The target is TsaE from Ignavibacteria, a protein involved in making the tRNA modification threonylcarbamoyladenosine. The site was a helical patch of mixed acidic and nonpolar side chains, together with the strands and loops beside it, and the binder was a 112-residue nanobody.

Target sequence: MKIPEFEIFSNCEAETKEAAAKLSEEIEEGDIFALTGDLGAGKTTFIKAVVKSIGIDDSNSPSFALVNVYRGRKKIYHFDFYRINKVEELYDIGFDEYLSDESSVKFIEWAELFPEILPGQYYQIKFEYVNNSKRKITLKHVQN

Starting nanobody: EVQLVESGGGLVQAGGSLRLSCVASGINFRDAALAWYRQPPGNERDWVATILEDRIRYADSVKGRFTVSRDNAKNTLYLQMNSLEPEDTATYYCWDIQNVIWGQGTLVTVSS

Backbone model:
Amino acid sequence: MKIPEFEIFSNCEAETKEAAAKLSEEIEEGDIFALTGDLGAGKTTFIKAVVKSIGIDDSNSPSFALVNVYRGRKKIYHFDFYRINKVEELYDIGFDEYLSDESSVKFIEWAELFPEILPGQYYQIKFEYVNNSKRKITLKHVQN
Amino acid sequence: EVQLVESGGGLVQAGGSLRLSCVASGINFRDAALAWYRQPPGNERDWVATILEDRIRYADSVKGRFTVSRDNAKNTLYLQMNSLEPEDTATYYCWDIQNVIWGQGTLVTVSS
């Protein structure tokens, strides 16, 4: 895994977006990012900033889809496991096929809700609430 | 520093019960996303159960037989295993999902 592990504190939304932009410079096709941590700790803000930094416009987000697809310099699949009630919903959409698509980058919010479906290697980004303005963002390598 | 230590493994007859403990240090235990995994001899680790806040999920193979609970005062996660079968023989691991920390494991052997 090319991206080095890190731990940072973000004192505002702009600093969270800056961290996302820096990560975007290191992202490669096939990378899988599992986003974990507290509700409202900046996970969605971070993903949106990555998407913006890669110069991607939103594609359609059909009401029946469990995946958001962003196309541009890189293809990004974005999943939010908070919206899933049963792991079978992921099997029904062929989640394994999305994970194995080595031409894409995957972002999985609330990945800790269904850890059993995650691959043997991925990046984990933990978002922790510290106070009203401050967050802690940690990237680690996972190899199971 | 985060540390997880499992205990309570041993030899038990089929149909028996055993309770595993995972003592955690260096984490905010109440808010932690924790899981039990097991590794049968010669096989890969299999997911057993996950606890996050009030959400507890079990693998189909253990539903109704295994129960997860925790004691926040002791920073301890428990796995109560009832109606044990030889297929439950494995090294059981506690995993802090968000900090990416595994315990060293505790061996459970279920004899027929």
């Amino acid at each position: 895994m090319k991206i080095p592990e890190f731990e940072i504190f973000s004192n505002c939304e702009a600093e969270t977006k800056e961290a996302a932009a820096k990560l975007s410079e290191e992202i490669e096709e096939g990378d899988i990012f599992a986003l974990t941590g507290d509700l409202g700790a900046g996970k969605t803000t971070f993903i949106k900033a990555v998407v913006k930094s890669i110069g991607i416009d939103d594609s359609n987000s059909p009401s029946f889809a469990l995946v958001n697809v962003y196309r541009g310099r890189k293809k990004i699949y974005h999943f939010d496991f908070y919206r899933i009630n049963k792991v079978e919903e992921l099997y029904d959409i062929g989640f394994d096929e999305y994970l194995s698509d080595e031409s894409s980058v995957k972002f999985i919010e609330w990945a800790e809700l269904f850890p059993e479906i995650l691959p043997g290697q991925y990046y984990q980004i933990k978002f922790e609430y510290v106070n009203n303005s401050k967050r802690k963002i940690t990237l680690k390598h996972v190899q199971n | 520093e985060v540390q997880l230590v499992e205990s309570g493994g041993g030899l038990v007859q089929a149909g028996g019960s055993l309770r595993l403990s995972c003592v955690a240090s260096g984490i905010n235990f109440r808010d932690a996303a924790l899981a039990w995994y097991r590794q049968p001899p010669g096989n890969e680790r299999d997911w057993v159960a996950t606890i996050l806040e009030d959400r507890i999920r079990y693998a189909d193979s253990v539903k109704g037989r295994f129960t997860v609970s925790r004691d926040n005062a002791k920073n301890t996660l428990y796995l109560q295993m009832n109606s044990l079968e030889p297929e439950d023989t494995a090294t059981y691991y506690c995993w802090d999902i968000q900090n990416v920390i595994w315990g060293q494991g505790t061996l459970v052997t279920v004899s027929s």

All structures and changes in binding described here were computed, not measured. Residues are numbered sequentially along each chain, without an antibody numbering scheme.

In the starting model, the nanobody's CDR2 lay against the target stretch from Leu113 to Glu116. Ala33 in CDR1 touched target Glu112, and framework Trp47 rested on target Glu116. CDR3 reached from target Glu112 and Pro115 across to the strand residues Gln124, Lys126, Lys140 and Val142. Each mutant was built on the running best and compared with it, beginning with this design.

The first mutant, R57P in CDR2, was a far poorer predicted binder. Arg57 had donated a hydrogen bond to the backbone of target Leu113, lain against Phe114 and formed a salt bridge with Glu116. With proline, the nanobody could not be placed reliably. Proline has no charge or hydrogen bond donor and also constrains the backbone, any of which might explain the loss.

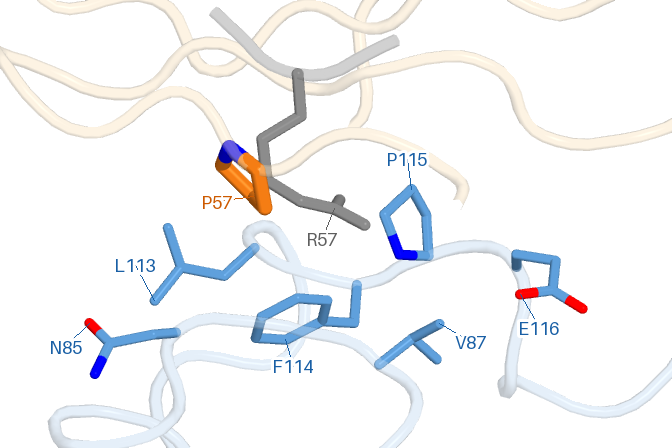
R57P is shown with the old side chain in gray, the new one in orange, and target residues including Leu113, Phe114 and Glu116 in blue. In every panel, a dashed line is a polar contact in that particular model; the text goes by what most predictions agree on, which may be fewer bonds.

N99H, in CDR3, also ranked far worse. Asn99 had hydrogen bonded to target Lys126 and, through its backbone, to target Lys140. The mutant gave no trustworthy complex to inspect, so it is only an inference that the larger ring fitted poorly against these strands.

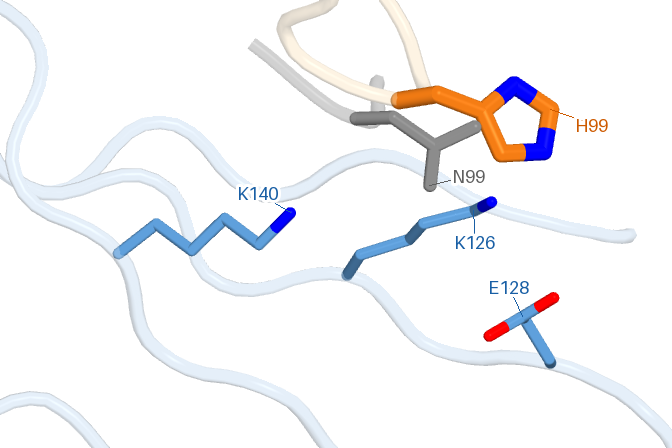
N99H is shown beside target Lys126, Glu128 and Lys140.

For R55D in CDR2, the predicted effect was strongly negative. Arg55 had only grazed target Leu113, yet the mutant had no dependable binding mode. So faint a contact does not explain the result, although an added carboxylate may have been unwelcome near an already acidic patch.

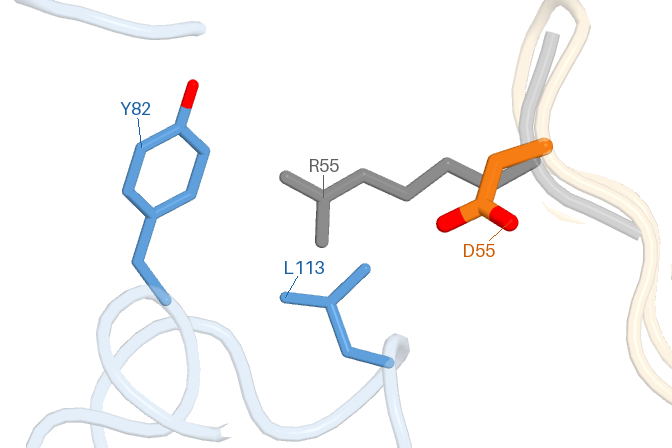
R55D is laid onto the earlier design's pose, near target Tyr82 and Leu113.

E53R, also in CDR2, was expected to enhance affinity and became the running best. Neither glutamate nor arginine kept a steady contact with the target here. The gain may have come from longer-range electrostatics, since exchanging a negative charge for a positive one should suit a surface carrying Asp38, Glu112 and Glu116.

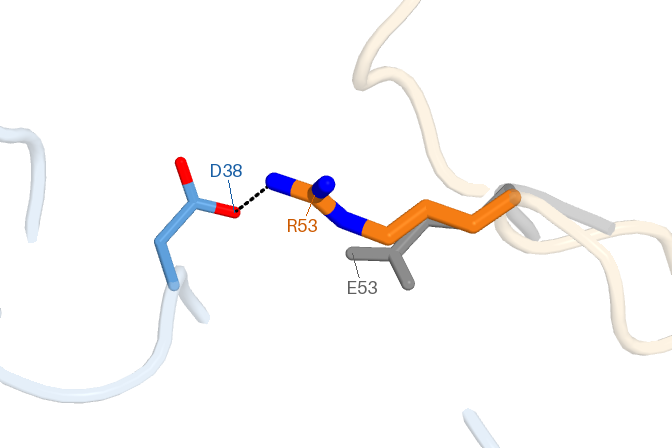
E53R is shown with target Asp38.

W95F, at the base of CDR3, ranked worse and was dropped. Trp95 had brushed target Pro115, Tyr122, Val142 and Asn144, whereas phenylalanine made no lasting contact. The larger indole may have filled space at the rim of the interface or supported the loop.

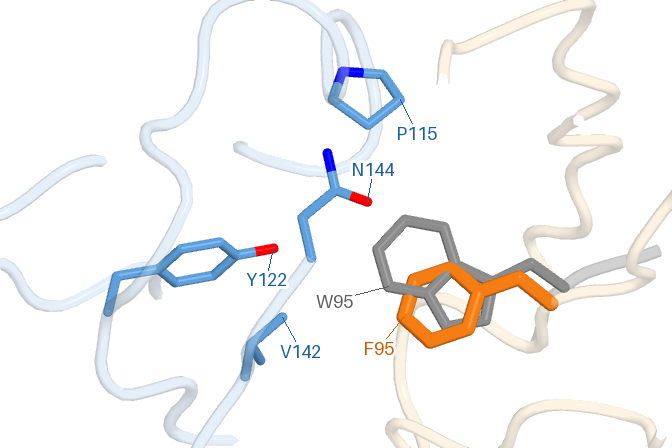
W95F is shown among target Pro115, Tyr122, Val142 and Asn144.

Q98Y in CDR3 gave a better predicted binder and was carried forward with E53R. Gln98 had hydrogen bonded to target Glu112, made a backbone hydrogen bond to Gln124 and leaned on Lys126. Tyrosine still bonded to Glu112 and touched Lys126, and it also packed against target Thr36, Gly37 and Glu112. A broad ring with a polar tip seems well suited to covering this surface while satisfying the carboxylate. The gain came even though binder Ala33 lost contact with target Glu112 and binder Asn99 lost its bond to target Lys126.

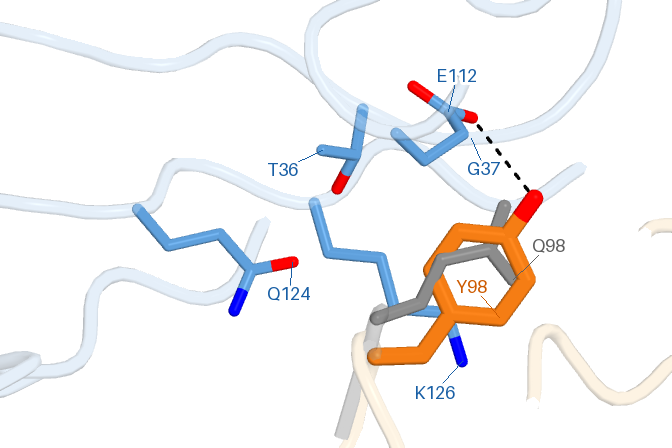
Q98Y is shown with target Thr36, Gly37, Glu112, Gln124 and Lys126.

R30E in CDR1 left predicted binding about the same and was not kept. Neither side chain engaged the target. If charge mattered at position 53, the effect was probably local, because the opposite reversal here had little consequence.

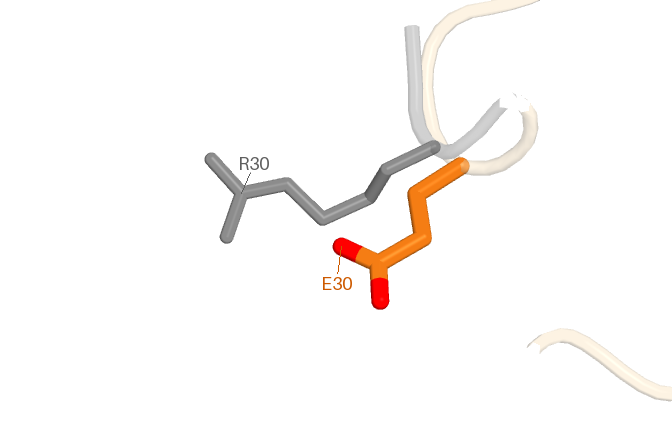
R30E is shown with no target residue close enough to draw.

The CDR3 double mutant I97L+Y98H was expected to reduce affinity sharply. Leu97 preserved the packing against target Glu112 and Pro115 and the backbone bond to Gln124, and it also reached Thr36. His98 still bonded to target Glu112 and touched Lys126, but lacked tyrosine's packing on Thr36, Gly37 and Glu112. Elsewhere, binder Leu52 came away from target Glu112, while binder Asn99 regained its bond to Lys126. The smaller ring is a plausible cause, but the two mutations cannot be separated.

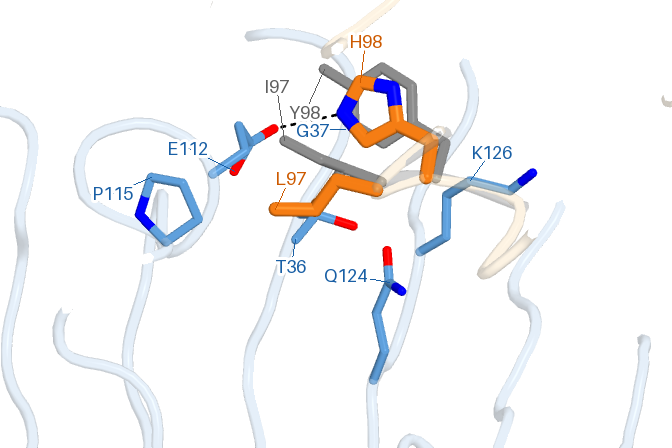
I97L+Y98H is shown with target Thr36, Gly37, Glu112, Pro115, Gln124 and Lys126.

V100S, further along CDR3, ranked far below the running best. Valine had nestled against target Lys140 and Val142, and serine traded that packing for a hydrogen bond to target Gln124. The lysine's hydrocarbon stem and the nearby valine offer a nonpolar surface, and a bond that water could supply equally well was probably poor compensation for uncovering it.

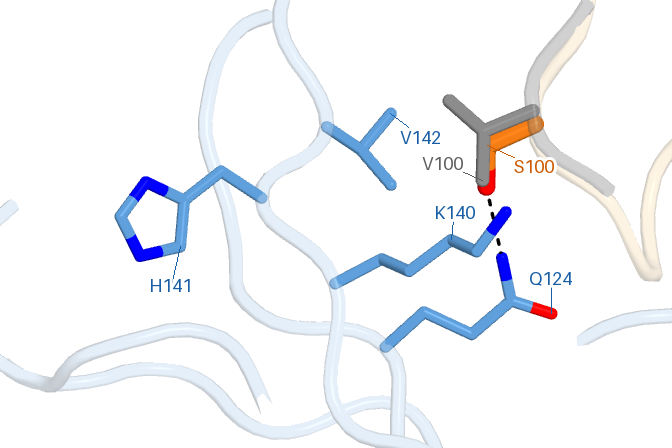
V100S is shown against target Gln124, Lys140, His141 and Val142.

I97T+V100L was a much poorer predicted binder. Thr97 held on to target Glu112 and Gln124 but lost isoleucine's contact with Pro115. Leu100 packed on target Gln124 as well as Lys140 and Val142, while neighbouring binder Asn99 lost its backbone bond to Lys140. Renewed contacts from binder Ala33 to target Glu112 and from binder Asn99 to target Lys126 did not make up the difference. Less nonpolar surface at 97, extra length at 100, or both could have been responsible.

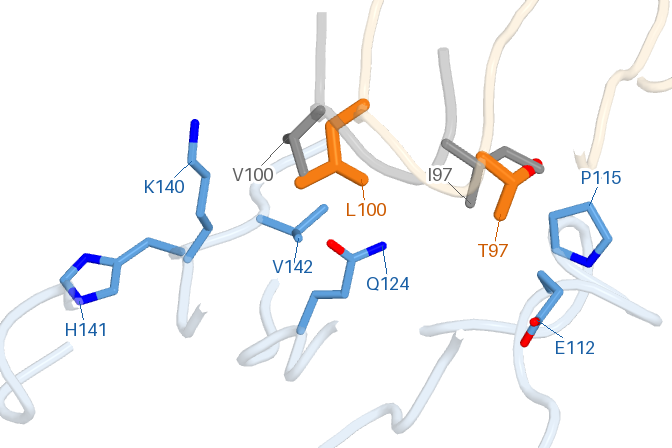
I97T+V100L is shown with target Glu112, Pro115, Gln124, Lys140 and Val142.

The predicted effect of D31N in CDR1 was essentially neutral, and the running best stood. Position 31 made no stable target contact with either side chain. The bond from binder Asn99 to target Lys126 reappeared without benefit, suggesting that it counted for little.

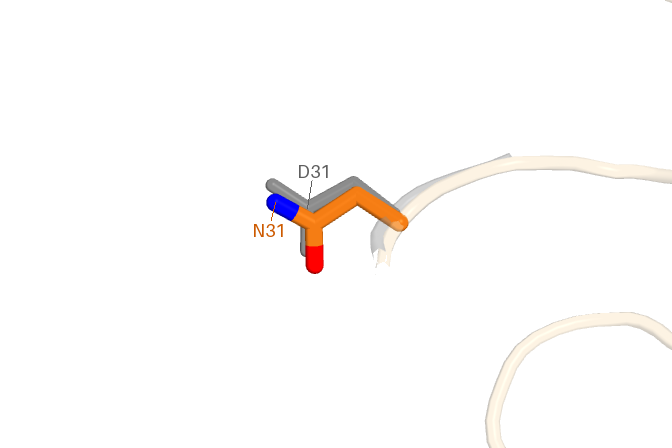
D31N is shown with no target residue in drawing range.

W95F+Y98F ranked worse. Phe95 retained only a glancing contact with target Val142. Phe98 packed on target Thr36 and Glu112 and made a backbone bond to Gln124, but it had no hydroxyl to bond with Glu112 and no longer touched Gly37 or Lys126. Small gains at binder Asn99 and Val100, and relief of a like-charge pairing between binder Asp60 and target Glu88, were not enough. Because W95F had already ranked worse alone, this mutant did not establish what the hydroxyl was worth.

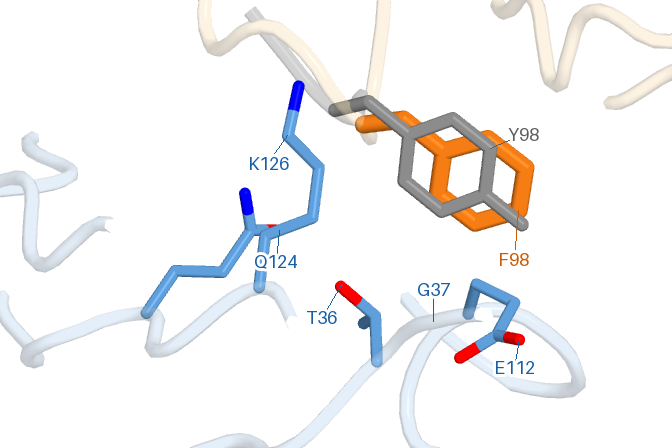
Y98F is shown with target Thr36, Gly37, Glu112, Gln124 and Lys126.

Y98W+V100H had a large negative predicted effect. Tryptophan reproduced most of tyrosine's contacts, including the hydrogen bond to target Glu112, but missed Lys126. His100 touched target Val142 without packing on Lys140, and binder Asn99 lost its backbone bond to that lysine. Binder Ala33 and Arg55 gained contacts with target Glu112 and Ile84, respectively, to no avail. A bulky polar ring at 100 may have unsettled this end of CDR3, though tryptophan could share the blame.

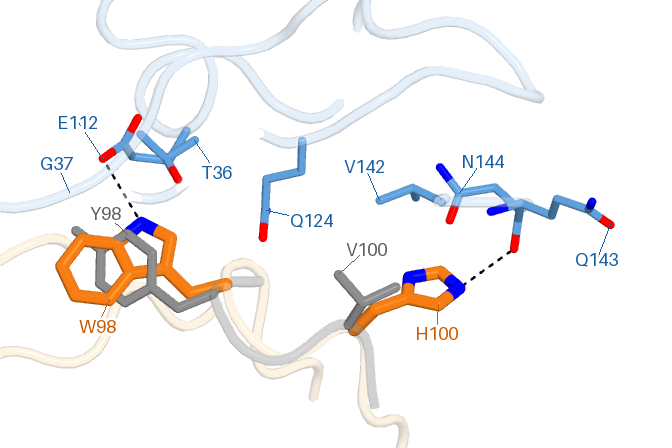
Y98W+V100H is shown with target residues including Thr36, Gly37, Glu112, Gln124 and Val142.

R55L ranked about level with the running best and was not adopted. Arg55 by now packed on target Leu113, which leucine only skimmed. Since losing the positive charge was tolerated here, the earlier R55D result more likely reflected a problem with aspartate than a need for arginine.

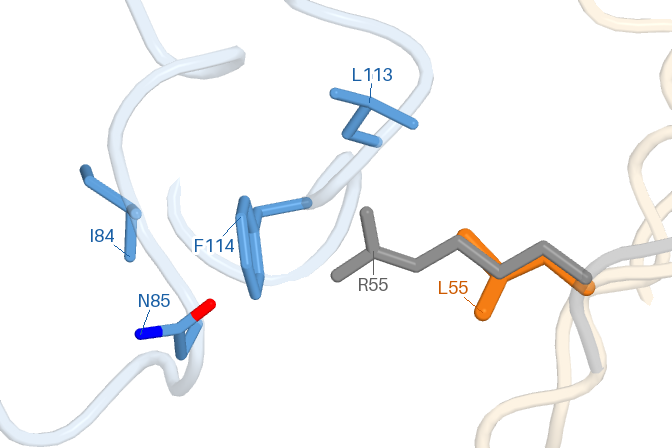
R55L is shown near target Ile84, Asn85, Leu113 and Phe114.

With T50R in CDR2, the nanobody became a far poorer predicted binder. Thr50 had sat lightly against target Glu112 and Pro115. Arginine reached instead to Leu113 and the backbone of Ile84, and the nanobody shifted on the target. Binder Tyr37 met target Pro115 and binder Leu52 moved from target Glu112 to Trp110, but binder Trp47 left target Glu116. Binder Arg55 also came off target Leu113 and ended up near the similarly charged Arg83. There was probably no room for so long a side chain in the original arrangement.

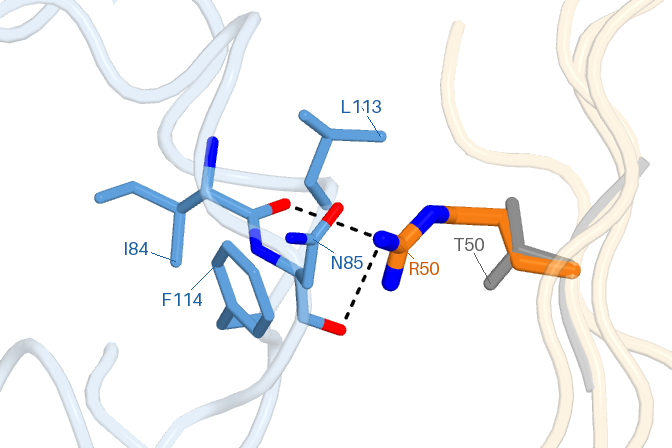
T50R is shown with the old binder laid onto the new pose, near target Ile84, Asn85, Leu113 and Phe114.

D31N+L52V ranked better and became the running best. Asn31 remained out of contact, while Val52 in CDR2 packed on target Glu112 and Leu113 just as leucine had. The gains appeared around it: binder Ala33 returned to target Glu112, binder Arg53 settled on target Trp110, and binder Arg55 hydrogen bonded to the backbone of target Ile84. As D31N alone had been neutral on the same background, L52V was the likely driver, though the two could have cooperated. The shorter side chain may have let its neighbours approach the target more closely.

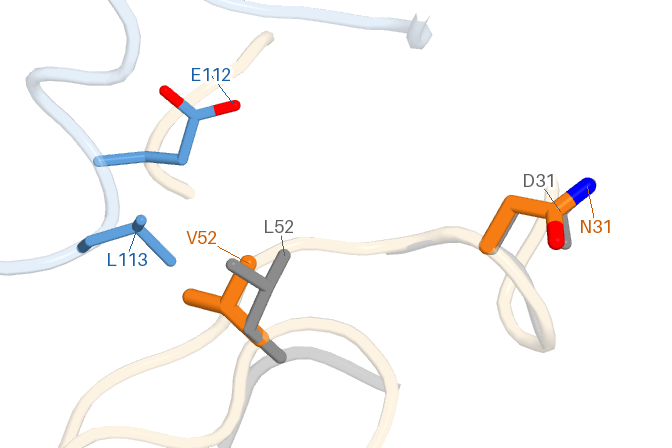
D31N+L52V is shown with target Glu112 and Leu113.

R57K was expected to reduce affinity and was set aside. Lysine kept the hydrogen bond to the backbone of target Leu113, the packing on Phe114 and the salt bridge with Glu116, so the contacts alone do not account for the drop. Arginine's flat guanidinium group may serve those partners together with better geometry than a single amine can.

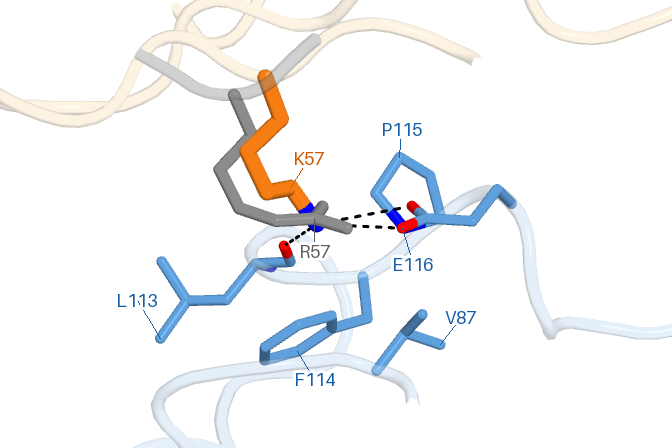
R57K is shown with target Val87, Leu113, Phe114, Pro115 and Glu116.

For V52Y, the predicted effect was negative. Tyrosine stayed on target Leu113 but exchanged Glu112 for Trp110. Binder Arg53 lost its own contact with that tryptophan, and binder Arg55 lost its bond to target Ile84. With valine ahead of both leucine and tyrosine, bulk at position 52 appeared to hinder the rest of the loop.

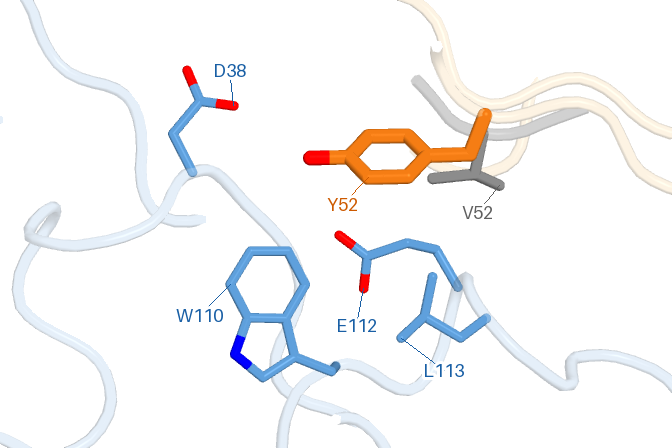
V52Y is shown with target Asp38, Trp110, Glu112 and Leu113.

The best design overall was D31N+L52V+E53R+Q98Y. It was a far better predicted binder than the starting nanobody, and its interface was modelled with confidence.

Final nanobody: EVQLVESGGGLVQAGGSLRLSCVASGINFRNAALAWYRQPPGNERDWVATIVRDRIRYADSVKGRFTVSRDNAKNTLYLQMNSLEPEDTATYYCWDIYNVIWGQGTLVTVSS

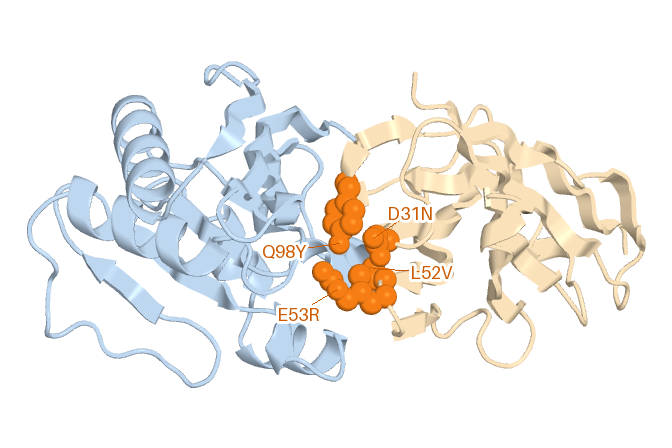
The whole final complex is shown with the target in pale blue, the binder in pale orange, and the side chains that differ from the start as orange spheres.

On this face of TsaE, the predictions favored an interface carried by CDR2 on the helical patch and CDR3 across the adjoining strands. In CDR2, they preferred arginine at 57 for target Leu113, Phe114 and Glu116, with even lysine falling short. They also preferred compact side chains, threonine at 50 and valine at 52, and arginine over glutamate at 53. Position 55 accepted arginine or leucine.

In CDR3, the predictions favored tyrosine at 98, covering target Thr36 and Gly37 while bonding to Glu112, and a small nonpolar valine at 100 against target Lys140 and Val142. Binder Ile97 and Asn99 supplied backbone hydrogen bonds to the strands, although Ile97 was never varied alone, and Trp95 was preferred to phenylalanine despite its light contacts. CDR1 positions 30 and 31 made little difference when changed singly.

The changes to avoid, according to these predictions, were proline at 57, aspartate at 55, bulk at 50 or 52, histidine at 99 and a polar side chain at 100. A new hydrogen bond did not pay when it came at the cost of nonpolar packing or shifted the nanobody on its site.